Engineer: The target is a SnoaL-like domain-containing protein: MTAPEIIVERQLAAYNSHDLDAFAATYAPDVCINRRSGDRLLGRDAVRQAYADMFAKGRCRAEIVGRLTEGDWVVDHEIAHGVTDDPLRVLVAYRVRDGLIDHVDFLG

The starting design is a 67-residue minibinder: MLSEEELRRKFARYVRFMYENGMDPAVIKLIARLLRITVGLREAVEILKEVVENAKRASGESDSDSQ

Where do they meet?

Analyst: Mostly on the target's strands. Binder helix 2 lies across target V65 to E70, W73, V75 and H77, while helix 3 reaches target R89 and L107. Nothing here is measured; every structure and outcome is a prediction.

Engineer: The starting design is our baseline. R33F replaces a helix 2 arginine that rests on target L68 and forms a salt bridge with target E70. True or false: it would favor binding.

Analyst: False; it is predicted to disfavor binding heavily. No reliable pose emerges, so contacts cannot settle why. A rigid aromatic ring may fit poorly beside the target's acidic E70.

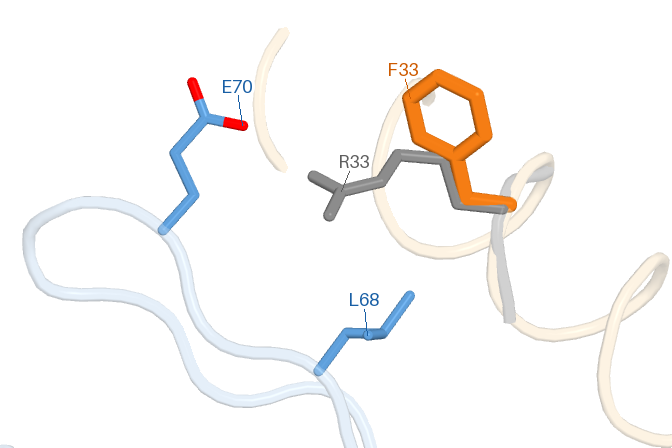
R33F near target L68 and E70, with the old side chain gray, the new one orange and target residues blue. Only one of the repeated predictions is pictured each time, with dashes for its possible hydrogen bonds; the discussion ignores those that don't recur across predictions.

Engineer: I47M changes a helix 3 residue that only grazes target H77, R89 and L91. Would binding be unaffected?

Analyst: No, predicted binding rises, and this mutant becomes the baseline. The methionine settles against target H77 and R89. Its longer, flexible chain probably spans a gap that the branched isoleucine cannot.

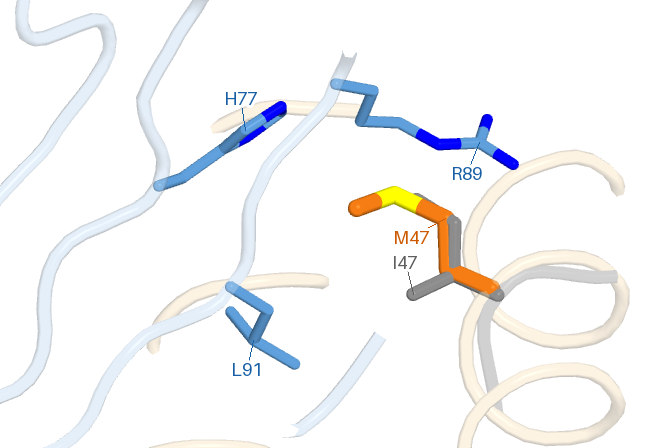
I47M with target H77, R89 and L91.

Engineer: V27S replaces a helix 2 valine lying against target W73 and A93. Would this mutant bind less well than the baseline?

Analyst: Yes, far less well in the prediction, with no dependable pose. A small polar serine likely cannot supply the nonpolar cover that this patch needs.

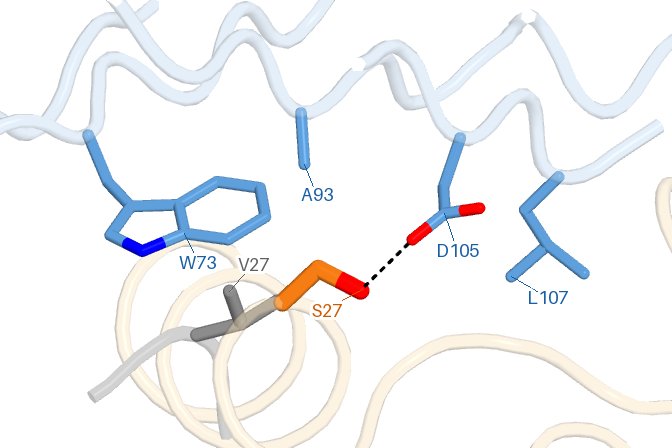
V27S with target W73, A93 and L107.

Engineer: Consider M23F/L34I/V39H/M47E. Binder loop residues M23 and V39 brush target L107 and H77, respectively. L34, on helix 2, covers target G66 to L68 and V75 to H77, and M47 meets target H77 and R89. Would this be a step backward?

Analyst: Yes, predicted binding worsens greatly, and the pose moves. Binder F23 and I34 keep their predecessors' partners and H39 leans on target H77, but E47 hardly reaches target R89. Binder E43 and E50 both lose salt bridges to that arginine. Losing the methionine's packing may contribute, though no substitution is isolated.

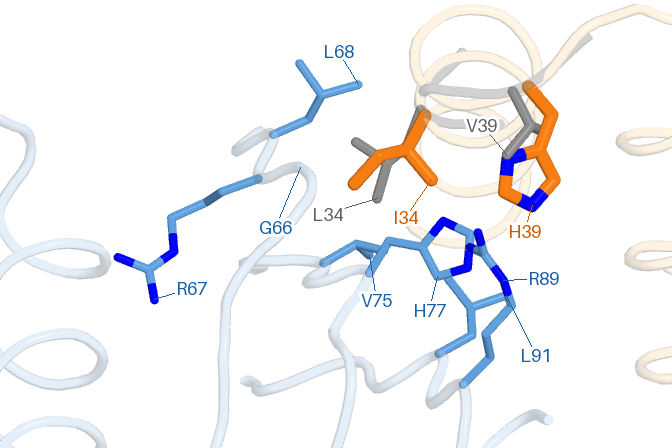
L34I and V39H with target G66 to L68, V75 and H77.

Engineer: In D24F/L30V/L34I/E43K, L34 changes along with loop residue D24, which touches target W73; helix 2's L30, which contacts target L68 to E70, W73 and V75; and helix 3's E43, which pairs with target R89. True or false: this would favor binding.

Analyst: False; computed binding is far poorer, and the binder has no trustworthy placement. A shorter side chain at 30 and a positive charge near target R89 are both plausible causes, but their effects cannot be separated.

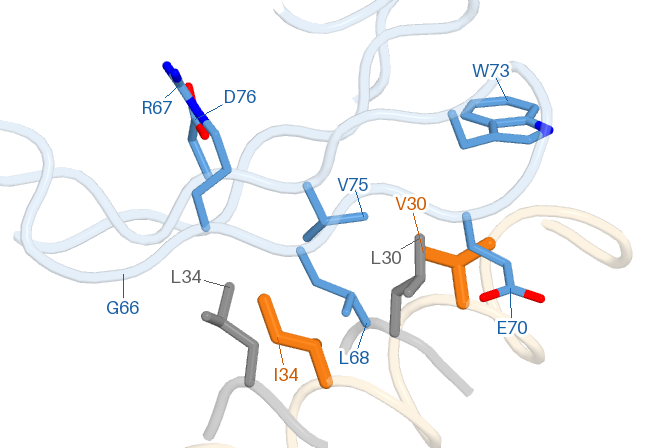
L34I and L30V with target L68, E70, W73 and V75.

Engineer: L34V alone shortens the leucine spanning target G66 to L68 and V75 to H77. Is it true that binding would be unaffected?

Analyst: No, binding is expected to rise, and L34V joins I47M in the baseline. Valine keeps only the target G66 to L68 contacts. Binder T38 now presses on target H77, while binder D24 and V27 let go of target W73 and A93, respectively. The compact side chain may let this end of the helix sit closer.

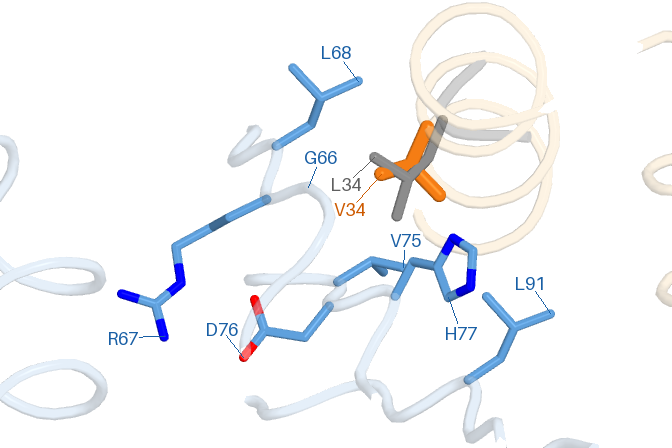
L34V with target G66 to L68 and V75 to H77.

Engineer: V34A trims that valine, which sits on target G66, R67 and L68. Would the mutant bind less well?

Analyst: Yes, predicted binding is much weaker, and the pose is uncertain. Alanine presumably leaves too little nonpolar bulk to fill the space over the strand.

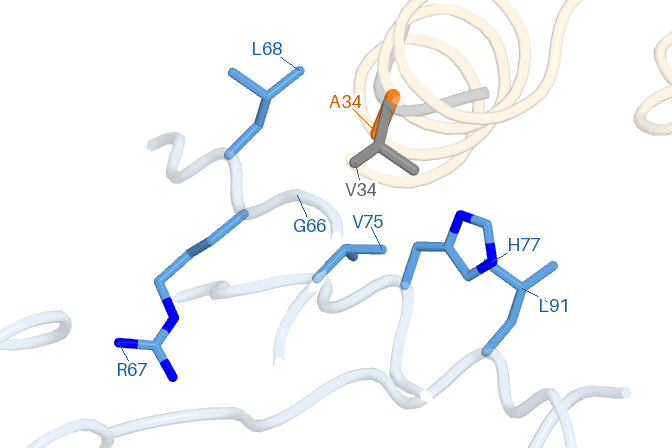
V34A laid onto the earlier design's pose, with target G66, R67 and L68.

Engineer: T38N replaces a helix 2 threonine that touches target V65 and H77 and hydrogen-bonds to the histidine. Would that be a step backward?

Analyst: Yes, a large one in the prediction. Asparagine only skims target V65 to R67 and H77, and the hydrogen bond is gone. The binder shifts, its V27 regaining target A93 and its Q67 hydrogen-bonding to target Y51 and Y94. Threonine's methyl and hydroxyl seem to provide a fit that these gains cannot replace.

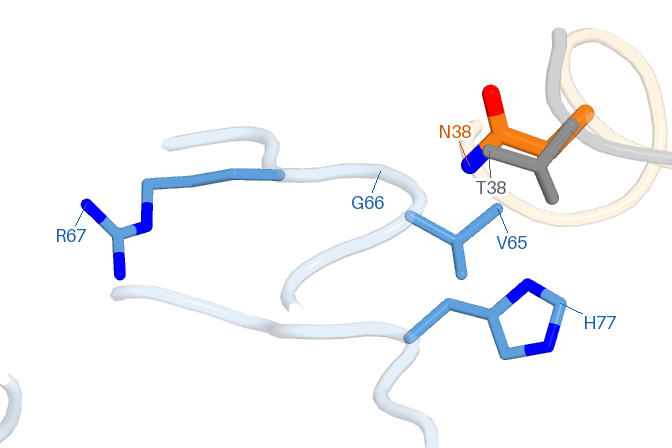
T38N with target V65, G66, R67 and H77.

Engineer: V51S changes a helix 3 valine resting on target L107. True or false: it would favor binding over the baseline.

Analyst: False; modelled binding falls sharply. Serine still meets target L107, but the pose changes, and binder K29 and L30 lose packing against target E70 and T69, respectively. A nonpolar contact here probably helps position the whole binder.

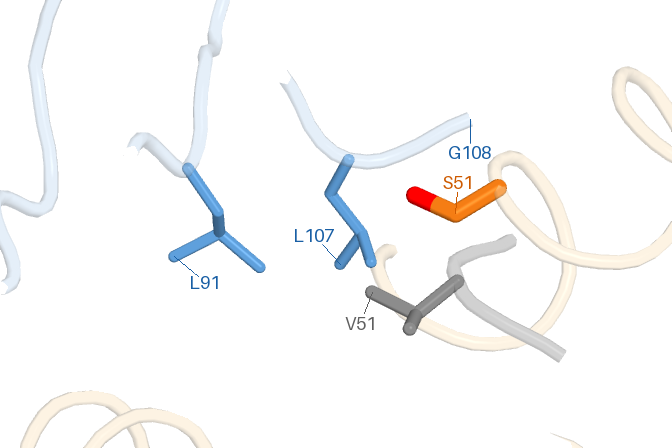
V51S with target L91, L107 and G108.

Engineer: V34D puts aspartate where valine contacts target G66, R67 and L68. Would that leave binding unaffected?

Analyst: No, predicted binding drops steeply, with no convincing pose. Although target R67 is nearby, the likely cost is burying a charge where a nonpolar group fits.

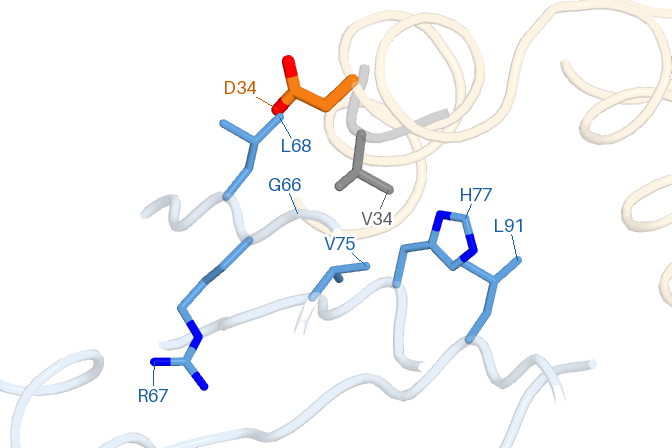
V34D laid onto the earlier design's pose, with target G66, R67 and L68.

Engineer: Take R33K/V34L/E46R/E53R. Binder R33 contacts target L68 and E70, and V34 lies on target G66 to L68. On helix 3, E46 grazes target R89 and E53 has no lasting contact. Would this mutant bind less well?

Analyst: No, it is predicted to bind about as well, so the baseline stays. Binder K33 keeps target L68 without the salt bridge, and neither new arginine engages the target steadily. Leucine recovers its wider footprint and reverses the neighboring changes seen with L34V. The salt bridge from position 33 looks dispensable, though opposing effects could be cancelling.

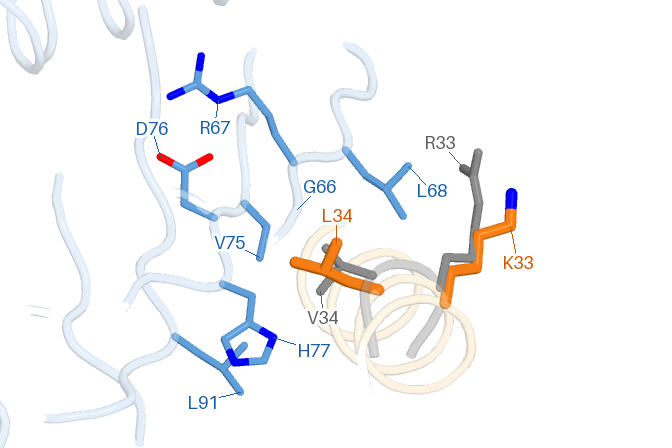
V34L and R33K with target G66 to L68 and V75 to H77.

Engineer: E46K alone reverses the charge of the glutamate that grazes target R89. Would it be a step backward?

Analyst: Yes, computed binding worsens. The lysine finds no stable partner, and binder E43 loses its salt bridge to target R89, although V34 gains target H77. That lost bridge may explain more than charge alone, since the previous mutant tolerates arginine here.

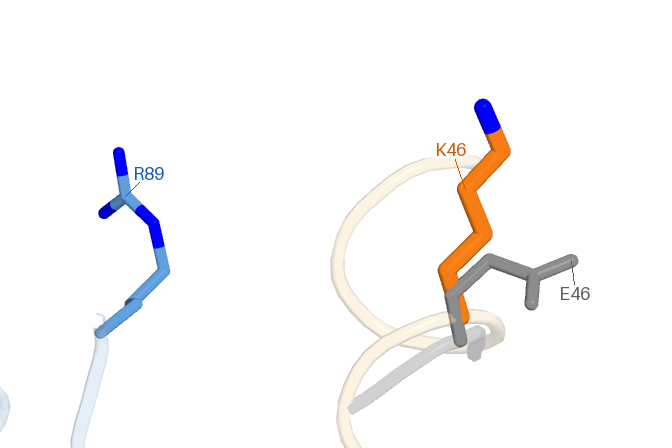
E46K with target R89.

Engineer: A26T/I31A/R33K/Q67D alters helix 2 and the binder's tail. A26 brushes target W73, I31 lies against target L107, R33 contacts target L68 and E70, and Q67 has no steady partner. True or false: this would favor binding.

Analyst: True, according to the prediction, and all four substitutions enter the baseline. Binder T26 nestles against target E70 and W73, A31 makes only glancing contacts, K33 keeps target L68 without the bridge, and D67 stays free. Binder M23, D24 and V27 gain target L107, W73 and A93, respectively, while binder K29, T38 and M47 each lose some packing. Extra bulk at 26 and less at 31 may reseat the helix, but neither can claim the credit alone.

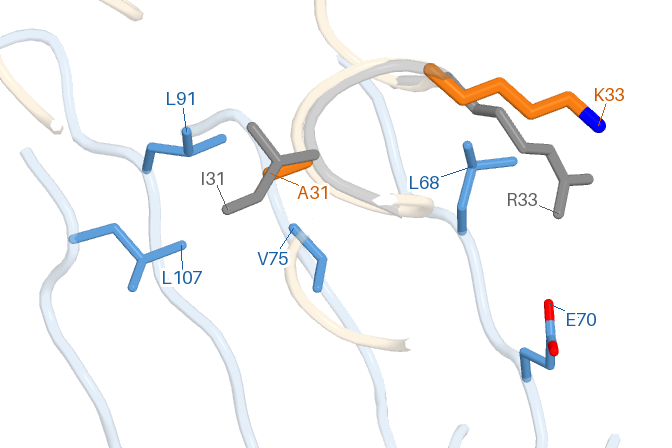
I31A and R33K with target L68, E70, V75, L91 and L107.

Engineer: V51L enlarges the valine facing target L107. Is it true that binding would be unaffected?

Analyst: No, it is expected to drop. Leucine still touches target L107, but binder I37 loses target L68, M47 loses target H77, and E50 loses its bridge to target R89. Taken with serine, this suggests that the position needs both valine's size and its nonpolar character.

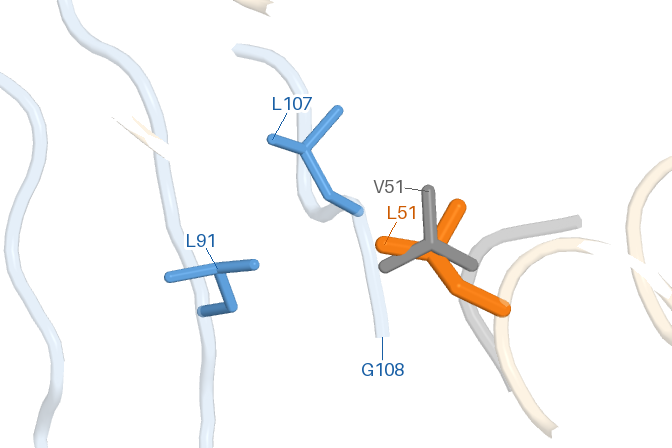
V51L with target L91, L107 and G108.

Engineer: Consider K33L/E43P/E50D/N54M. Binder K33 rests on target L68. On helix 3, E43 and E50 pair with target R89, and N54 hydrogen-bonds to the backbone of target L107. Would this mutant bind less well?

Analyst: Yes, less well as modelled. Binder L33 keeps target L68, and M54 trades the hydrogen bond for packing against target R36 and L107. Binder P43 and D50 hold no contacts, and target H77 gains binder L35 but loses M47. The broken salt bridges are a plausible cause, though proline may also disturb the helix.

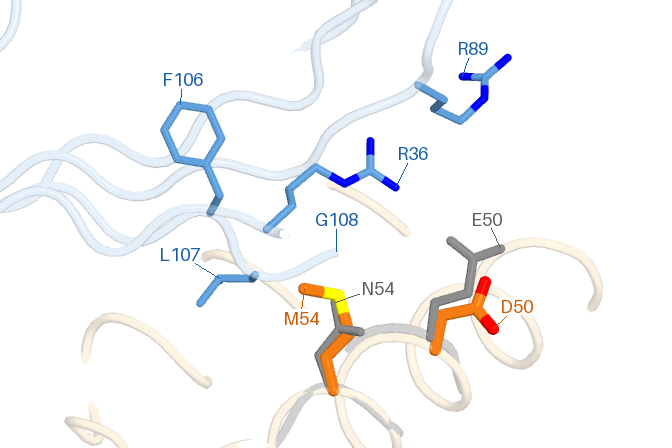
N54M and E50D with target R36, R89 and L107.

Engineer: D24N removes the charge from the loop aspartate touching target W73. Would that be a step backward?

Analyst: No, the prediction is more like standing still, and the baseline keeps aspartate. Asparagine makes the same contact, suggesting that shape matters more than charge here.

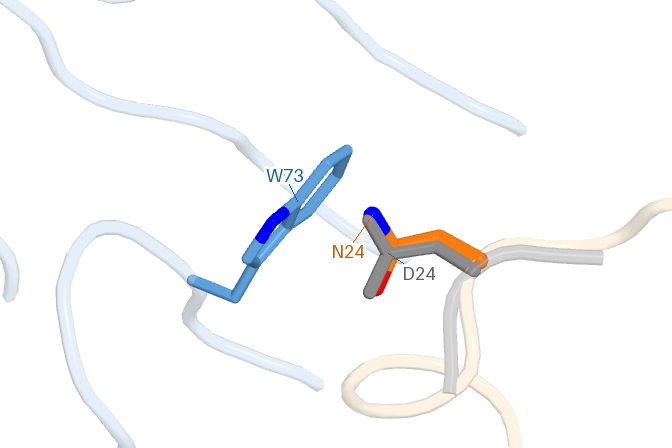
D24N with target W73.

Engineer: K29R replaces the helix 2 lysine that forms a salt bridge with target E70. True or false: it would favor binding.

Analyst: False; predicted binding is about the same, so lysine stays. Arginine preserves the bridge, and either positive side chain appears to serve.

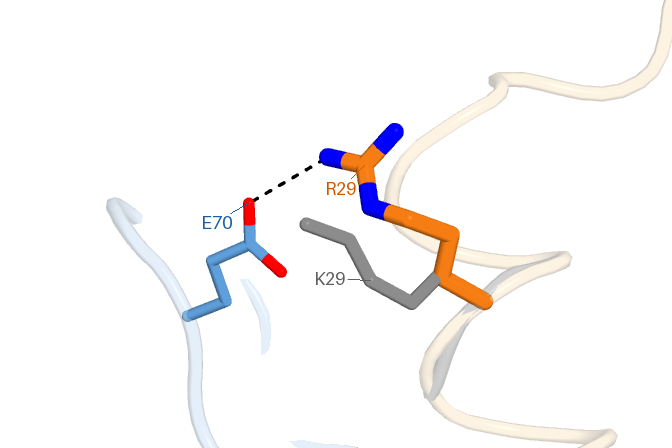
K29R with target E70.

Engineer: I37Q swaps a helix 2 isoleucine on target L68 for a polar residue. Would binding be unaffected?

Analyst: Yes, essentially unaffected in the prediction, and the baseline is unchanged. Glutamine also lies against target L68, perhaps using its methylene groups while the amide stays in water.

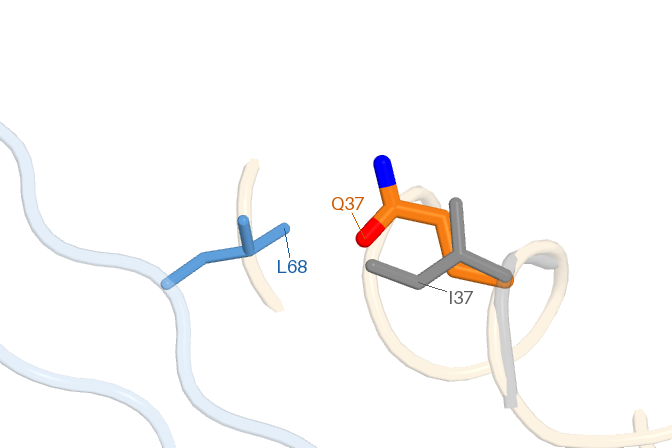
I37Q with target L68.

Engineer: In K29Y/L30I/E46F/E50D, the original K29 pairs with target E70, and L30 covers target L68 to E70, W73 and V75. Binder E46 grazes target R89, while E50 bridges to it. Would this mutant bind less well?

Analyst: Yes, it is predicted to bind far less well. Binder Y29, F46 and D50 have no persistent contacts, and I30 misses target T69. Binder V34, I37 and E43 also lose their links to target H77, L68 and R89, respectively. Lost salt bridges and looser packing probably combine, with no single substitution identifiable as the cause.

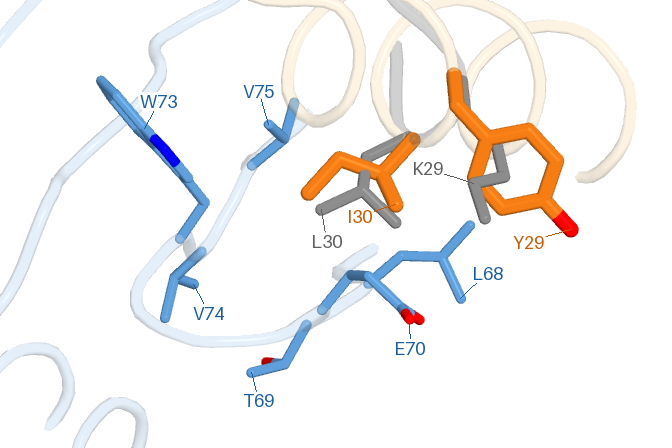
L30I and K29Y with target L68, T69, E70, W73 and V75.

Engineer: Which design comes out best overall?

Analyst: The one carrying A26T/I31A/R33K/L34V/I47M/Q67D, which has a confidently modelled interface and is predicted to bind far better than the start: MLSEEELRRKFARYVRFMYENGMDPTVIKLAAKVLRITVGLREAVEMLKEVVENAKRASGESDSDSD

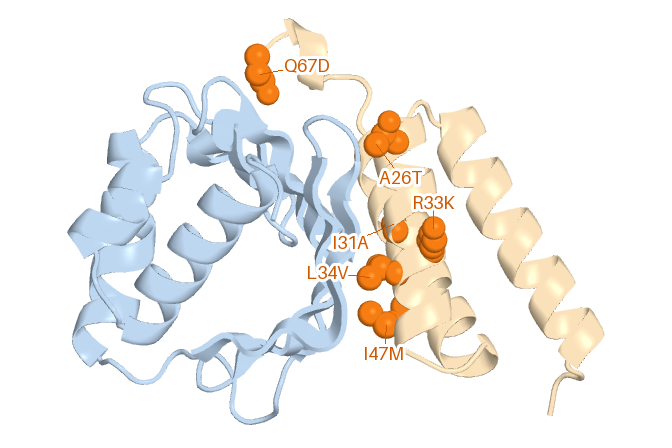
The final complex, with the target pale blue, the binder pale orange and side chains that differ from the start as orange spheres.

Engineer: What does this target want from a binder?

Analyst: The predictions favor closely sized nonpolar side chains along helix 2: valine at 27 against target W73, A93 and L107, and valine at 34 over target G66 to L68. Leucine at 30 spans target L68 to E70, W73 and V75, although it is only ever changed in combination. Threonine at 38 supplies both packing on target V65 and a hydrogen bond to target H77. Threonine at 26 and alanine at 31 are favored as part of a group.

On helix 3, they favor methionine at 47 against target H77 and R89, and valine at 51 against target L107, whose backbone hydrogen-bonds to binder N54. Glutamates at 43 and 50 pair with target R89, and mutants that lose those bridges consistently fare worse.

There is predicted latitude for aspartate or asparagine at binder position 24, lysine or arginine at 29, and isoleucine or glutamine at 37. The predictions argue against serine at 27 or 51, phenylalanine at 33, alanine or aspartate at 34, asparagine at 38, lysine at 46, and leucine at 51.